# Fitting a nanobody to an ArnR1-like winged helix protein

How can a binder cover greasy side chains when charged ones lie right beside them? That is the problem posed by this site on the ArnR1-like winged helix-turn-helix domain-containing protein from a Candidatus Aenigmatarchaeota archaeon. Its largely helical surface mixes valines and phenylalanines with lysines, glutamates and asparagines.

The target sequence is: MSRIPKESIYILRKLYTWNRIGNKYINVHYVFRAFPKRLRNKKLFKEWVNELVKLELVLLHKNGECISLNKHKLGEIESLIYS

The starting binder, a nanobody of 126 residues, is: QVQLVESGGGLVQAGGSLRLSCAVSGRVSNINRMGWFRQAPGKEREFVATINWSDGSTLYADSVKGRFTISRDTAKNMVFLQMNSLKIEDTALYYCAVILFAFDDDVGSVSAYTYWGQGTQVTVSS

In silico complex, binder last:
């Protein structure tokens, strides 16, 4: 079993599919709005993003308003997405 | 990876002043906002003040407006809380906190803040 919540993996998958890697960042609200309505909880979303940042899988941009995938962690990200 | 260390707490008589400091260390490249919270014995952690890192705008809890001033030094990655006209009710453990990830603008909520310090004790005596 993955230690990372399924919803955190969903964030990685969206960023990966949208090619938001390295300096190709996106406003976090677009990622939040891509969740199914049943999963749109602001408190949980913050927790999921914070964990990905602590793991260095996701990078923050524009004073933390935008995110992207860490290009140096793509192997680990792909492993999480396709497992 | 990010550590916050508070200092400047202590014992002070009512009506007195204290200045708290908080230093942010580690890999810090995207500070959105820093704030101060406090927790008195038997009570929940409550918002005190917060400052926007980029433009310096501030927000205060009603209970401290006019008495407390939050400020920042972006070059040193430090935030400060000047506490004047201290009251016995201000006795609490004071926490420094940072928002790195900017989402929802409820900046008075504990859940908005990513990293926390261990706290510095402020005790106000009569």
């Amino acid at each position: 079993m993955s230690r990372i919540p399924k919803e955190s993996i969903y964030i990685l998958r969206k960023l990966y599919t949208w090619n938001r890697i390295g300096n190709k960042y996106i406003n976090v609200h677009y990622v939040f709005r891509a969740f199914p309505k049943r999963l749109r909880n602001k408190k949980l979303f913050k927790e999921w993003v914070n964990e990905l940042v602590k793991l260095e899988l996701v990078l923050l941009h524009k004073n933390g308003e935008c995110i992207s995938l860490n290009k140096h962690k793509l192997g680990e990200i792909e492993s999480l997405i396709y497992s | 990876q990010v550590q916050l260390v508070e200092s400047g707490g202590g014992l002070v008589q009512a009506g007195g002043s204290l200045r708290l400091s908080c230093a942010v260390s580690g890999r810090v490249s995207n500070i959105n906002r820093m704030g101060w919270f406090r927790q008195a014995p038997g009570k929940e952690r409550e918002f005190v003040a917060t400052i926007n890192w980029s433009d310096g705008s501030t927000l205060y809890a009603d209970s401290v407006k006019g008495r407390f001033t939050i400020s920042r030094d972006t070059a040193k990655n430090m935030v400060f809380l000047q506490m004047n006209s201290l009251k016995i009710e201000d006795t609490a453990l004071y926490y420094c906190a940072v928002i790195l990830f900017a989402f929802d603008d409820d900046v008075g909520s504990v859940s908005a803040y990513t990293y926390w310090g261990q706290g510095t004790q402020v005790t106000v005596s009569s």

Numbering runs sequentially along each chain, without an antibody scheme. Every structure here is predicted, and every outcome is computed from those structures, not measured. Each round changes the template, meaning the best design so far, in its binding loops CDR1 or CDR3.

## L100F, F101Y, F103Y and D104N

What happens when CDR3 takes L100F, F101Y, F103Y and D104N together? The design ranks far lower and cannot be placed reliably on the target. In the template, binder F101 touches target V28, F45, V49 and L60, while binder F103 lies against target H29 and F32. Hydroxyls may be costly in these largely nonpolar surroundings, but the four changes cannot be separated here.

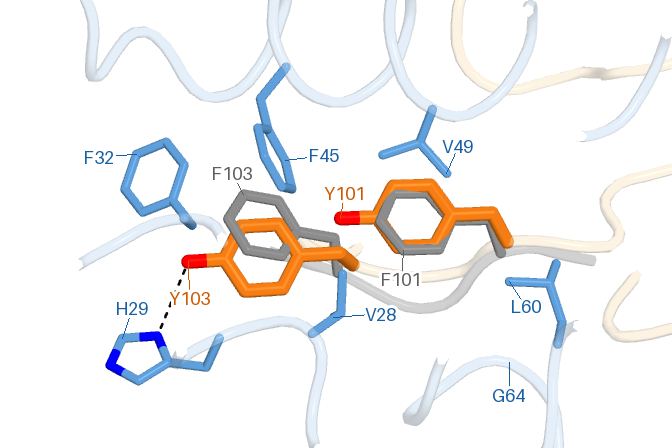
F101Y and F103Y are shown with old side chains gray, new ones orange, and target residues, including V28, F32 and F45, blue. These views use one predicted model apiece and draw its polar contacts as dashes; a bond that most other predictions lack is treated as absent in the text.

## N32L

How does N32L fare in CDR1? It brings a large predicted gain and enters the template. Binder N32 hydrogen-bonds to the backbone of target N63, whereas leucine only grazes that residue. Binder N30 now bonds to target N63 instead of L60, and binder F103 gains a backbone hydrogen bond with target H29. Giving up one polar contact may let both loops settle better.

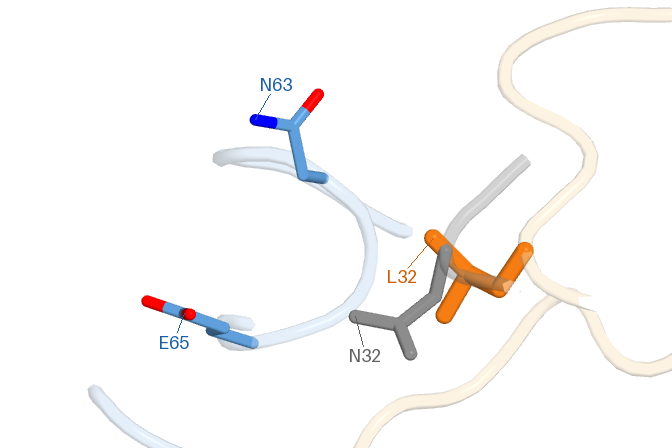
N32L appears beside target N63 and E65.

## N30R

Does N30R, in the same loop, help or hurt? Computed binding goes down sharply. Arginine rests against target N63 without the asparagine's hydrogen bond. Backbone hydrogen bonds from binder A102 to target G64 and binder F103 to target H29 also vanish, suggesting that the longer side chain disturbs the seating of CDR3.

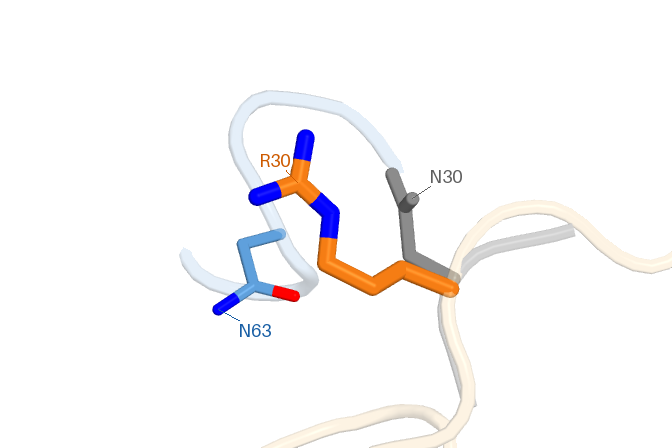
N30R is drawn with target N63.

## L100V

What does shortening a CDR3 side chain with L100V do? It causes a large predicted loss. Valine packs against target L60, which leucine only brushes, but the binder's hydrogen bonds to target N63, G64 and H29 disappear. Closer local packing seems to come at the expense of the wider fit.

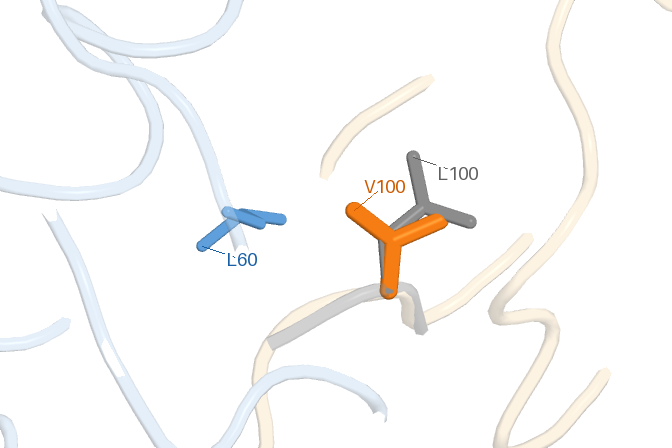
L100V sits next to target L60.

## S111Q

What follows from S111Q, further along CDR3? The variant ranks far lower, with no dependable binding position. Binder S111 nestles against target K43, K46 and E47 and makes a backbone hydrogen bond with target N50. Glutamine is also polar, but may be hard to fit so near the helix.

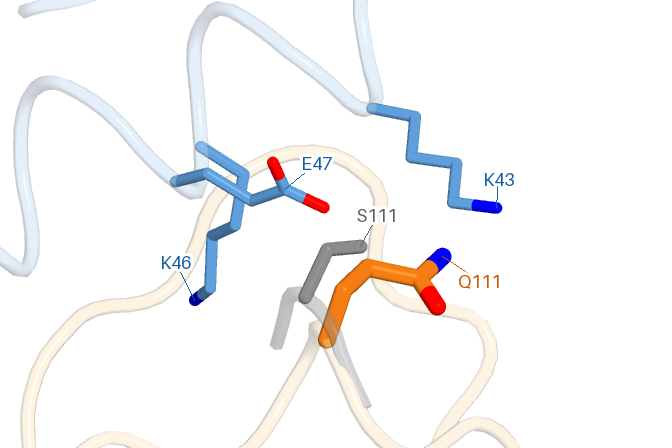
S111Q is shown with target K43, K46 and E47.

## L32Y, D104Q, A112R and T114L

How do L32Y, D104Q, A112R and T114L work together? Computed binding drops steeply, and the placement becomes uncertain. In the template, binder D104 forms a salt bridge with target K46, and binder T114 hydrogen-bonds to target N50. Removing those groups while adding a positive charge near lysine is plausibly unfavorable, though no single change can be blamed.

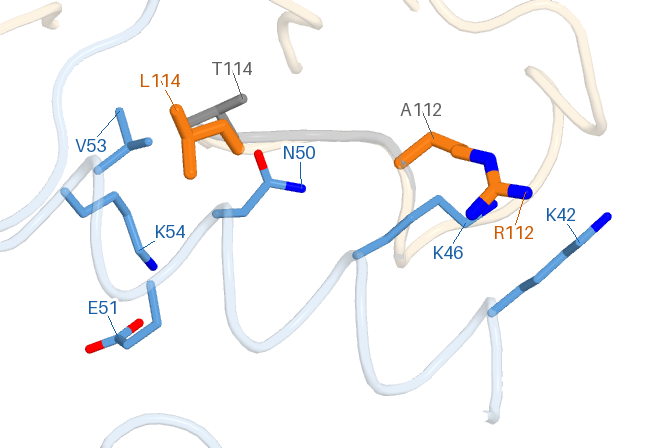
T114L and A112R are laid onto the template's pose near target K46, N50 and V53.

## S111M

Does S111M suit the binder? It gives a large predicted loss, and no convincing complex emerges. Methionine replaces the serine beside target K43, K46 and E47 with a longer, nonpolar chain. Since polar glutamine fares similarly, polarity alone is unlikely to explain the result.

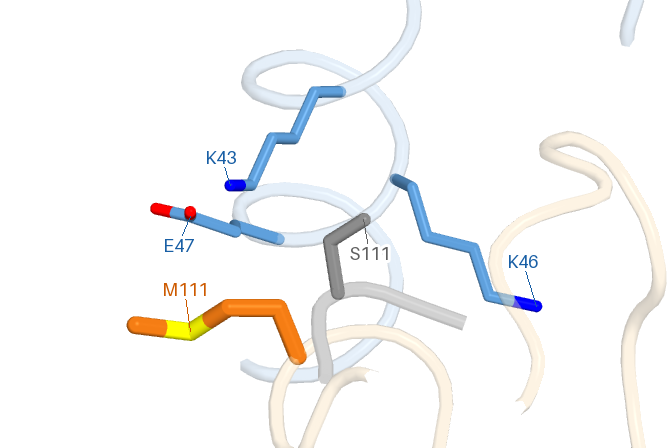
S111M appears with target K43, K46 and E47.

## D106E

What is the effect of D106E in CDR3? The design ranks far lower and has no trustworthy pose. Binder D106 forms a salt bridge with target K46. Glutamate keeps the charge but adds a methylene group, so reach or loop shape probably matters here.

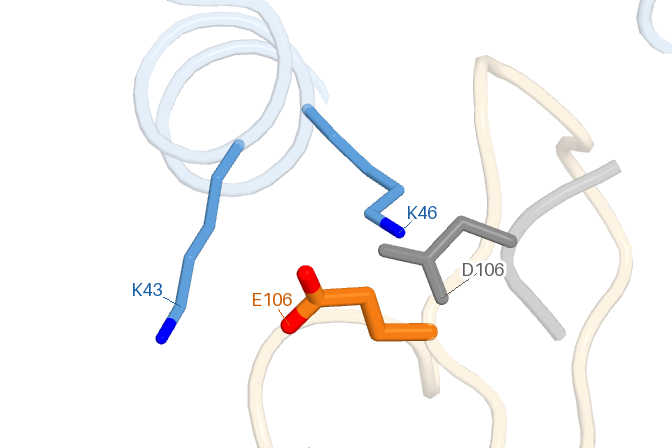
D106E is drawn near target K43 and K46.

## L32G, A102P, F103L and S111A

Where do L32G, A102P, F103L and S111A lead? They lead to a large predicted loss, with the binder's position unresolved. Binder A102 pairs backbone to backbone with target G64, and proline both lacks an amide hydrogen and constrains the chain. F103L removes the ring lying against target H29, F32 and F45. Either could contribute, as could the other two changes.

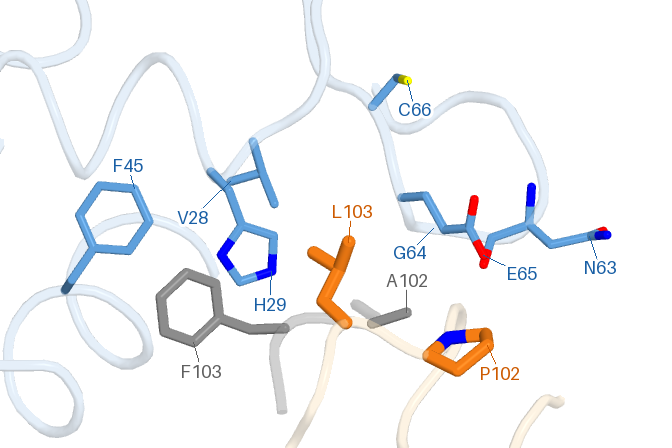
F103L and A102P are overlaid on the template's pose beside target H29, F45 and G64.

## F101Y

What does F101Y do alone? Computed binding goes far down, leaving no reliable pose. Binder F101 sits among target V28, V49, L60 and K46. Tyrosine adds only a hydroxyl, which suggests that this mostly greasy patch lacks either the room or a hydrogen-bond partner for it.

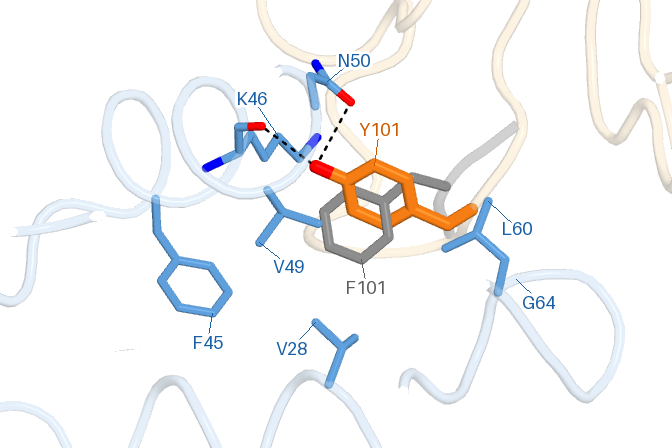
F101Y is shown among target V28, K46, V49 and L60.

## N30R, L100V, S109D and A112S

How does the combination of N30R, L100V, S109D and A112S rank? It ranks higher, and all four changes join the template. Binder R30 both packs against and hydrogen-bonds to target N63, while binder V100 rests on target L60. Where their predecessors hardly reach the target, binder D109 forms a salt bridge with target K43 and binder S112 hydrogen-bonds to target K46. That lysine also gains a bond from binder S111, while losing its salt bridge with binder D106.

N30R and L100V each lose heavily alone, so context matters. The new lysine partners may supply the gain, but neither is tested separately.

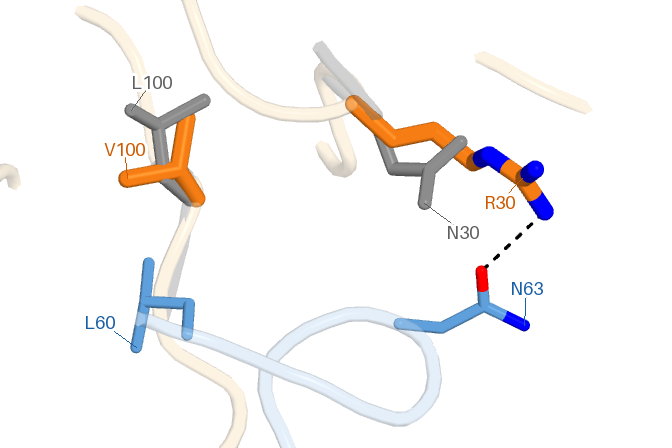
L100V and N30R appear with target L60 and N63.

## L32F

What comes of placing a ring in CDR1 with L32F? The result is a large predicted loss. Both side chains pack against target N63, but binder A102 now loses its packing with target G64 and E65. The bulkier ring may nudge CDR3 away.

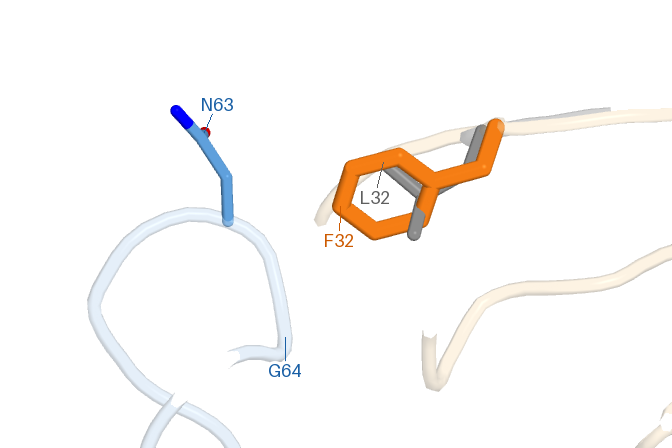
L32F is drawn beside target N63 and G64.

## F101V

How does the binder respond to F101V? Computed binding is about unchanged, and the template stays. Valine keeps the contacts with target V28, V49 and L60 but not K46, and the salt bridge from binder D109 to target K43 is lost. An aromatic ring appears dispensable at this position.

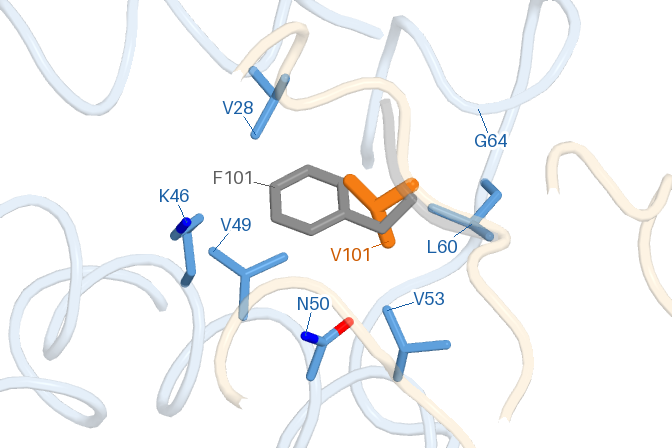
F101V sits among target V28, V49 and L60.

## F101L

And what of F101L? It yields a predicted gain and is carried forward. Of phenylalanine's target partners, V28, K46, V49 and L60, leucine retains only V49, while binder T114 gains packing against target V53. Leucine's shape may let the loop sit better, although the contacts alone do not explain the gain.

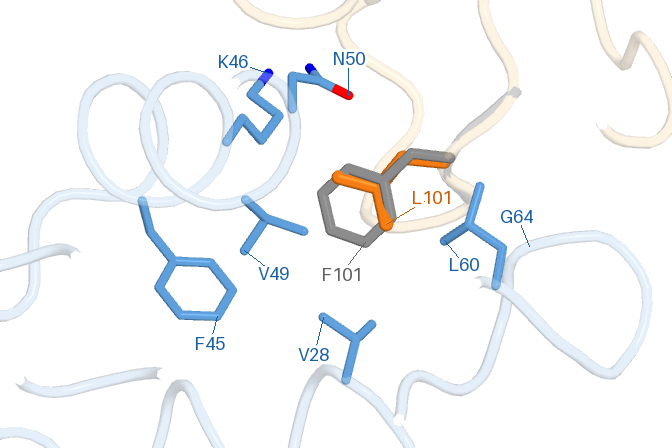
F101L is shown with target V28, K46, V49 and L60.

## S29D, S111L, S112N and Y115L

What do S29D, S111L, S112N and Y115L do as a set? The design ranks far lower, without a credible bound arrangement. The changes replace binder S111 and S112, both hydrogen-bonded to target K46, and the tyrosine lying against target K54. Disrupting these lysine contacts is a plausible cause, but individual effects are unknown.

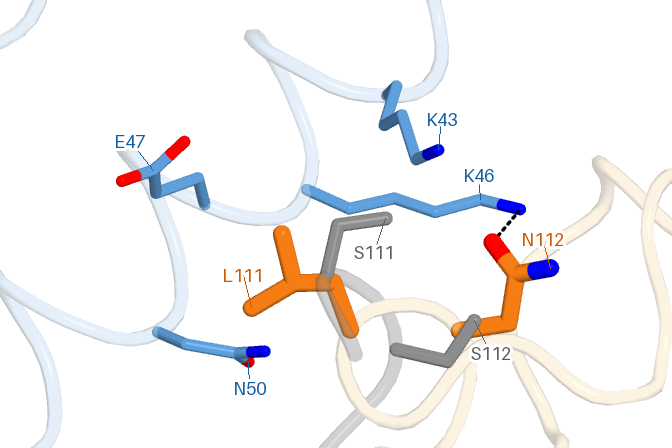
S111L and S112N appear near target K43, K46, E47 and N50.

## S111W

Which way does S111W move computed binding? It goes down, though the complex still holds a pose. Tryptophan keeps serine's contacts with target K43, E47 and N50 but loses those with K46, and binder D109 switches its salt bridge from target K43 to K46. The loss is milder than with glutamine or methionine on an earlier template, so size alone does not predict the penalty.

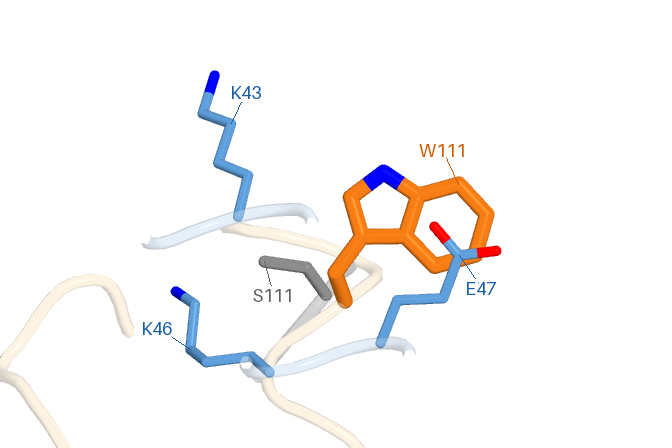
S111W is drawn against target K43, K46 and E47.

## V107Y

What does V107Y bring to CDR3? The design ranks about the same, and the template keeps valine. Neither residue makes a consistent contact with the target, which probably explains why the extra bulk is tolerated.

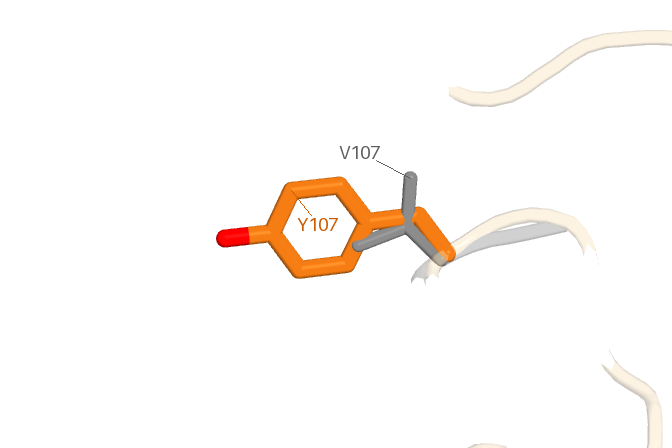
V107Y is shown with no target residue close enough to draw.

## R30N

What happens when R30N restores the original asparagine? Computed binding holds about level, so arginine stays. Asparagine keeps the hydrogen bond to target N63 and gives up the packing. The bond seems to matter more, consistent with the earlier loss when arginine fails to make it.

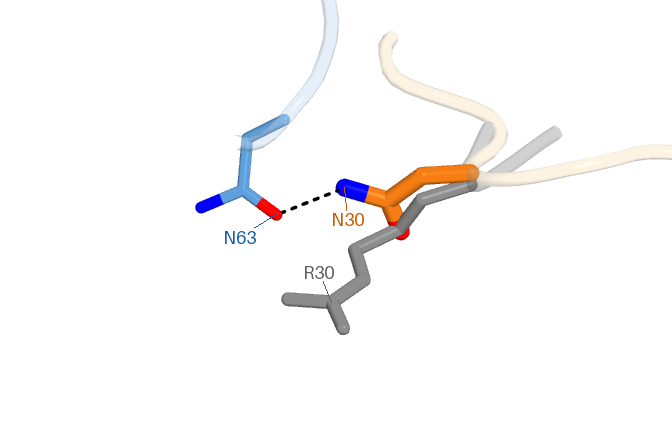
R30N appears beside target N63.

## Y113Q

How does Y113Q fare in CDR3? It produces a large predicted loss, and the binder has no well-defined placement. Binder Y113 only skims target N50, so direct contacts do not explain this. The ring may instead support the loop's own shape.

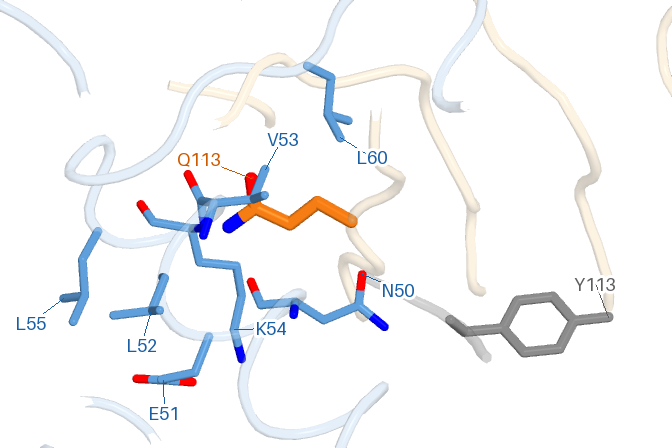
Y113Q is laid onto the template's pose near target N50, V53 and K54.

## What this target wants from a binder

The best design is the template that emerges from the F101L round. It carries N30R, N32L, L100V, F101L, S109D and A112S, ranks far higher than the start, and has a confidently predicted interface.

Its sequence is: QVQLVESGGGLVQAGGSLRLSCAVSGRVSRILRMGWFRQAPGKEREFVATINWSDGSTLYADSVKGRFTISRDTAKNMVFLQMNSLKIEDTALYYCAVIVLAFDDDVGDVSSYTYWGQGTQVTVSS

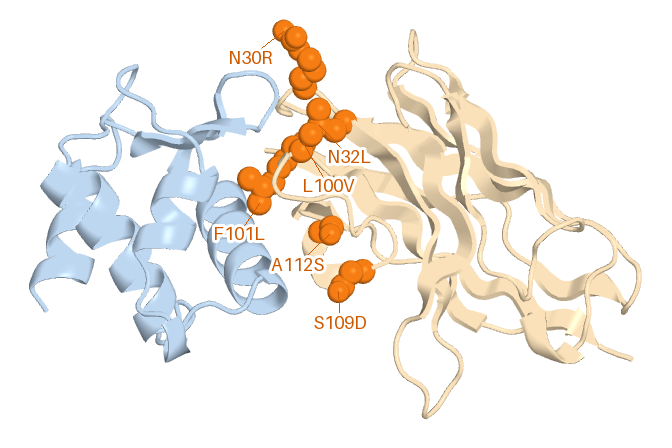
The whole final complex shows the target in pale blue and the binder in pale orange, with side chains that differ from the start as orange spheres.

The predictions favor an interface carried mainly by CDR3, with a nonpolar stretch at its center. Binder V100 meets target L60, binder L101 meets target V49, and binder F103 covers target V28, H29, F32 and F45. At position 101, leucine is preferred, valine and phenylalanine are comparable, and tyrosine is strongly disfavored. Backbone hydrogen bonds from binder A102 and F103 to target G64 and H29 appear worth preserving.

Around that center, the predictions favor short acids and small hydroxyl groups. Binder D104 and D109 pair with target K46 and K43, respectively. Binder S111 and S112 bond to target K46, and binder T114 bonds to target N50. In CDR1, the preference is for leucine at 32 and a side chain at 30 that hydrogen-bonds to target N63.

The predictions argue against a ring at binder position 32, longer replacements for binder S111, and the changes D106E and Y113Q. They also favor judging each side chain in context, since changes that lower computed binding alone can belong to a combination that raises it.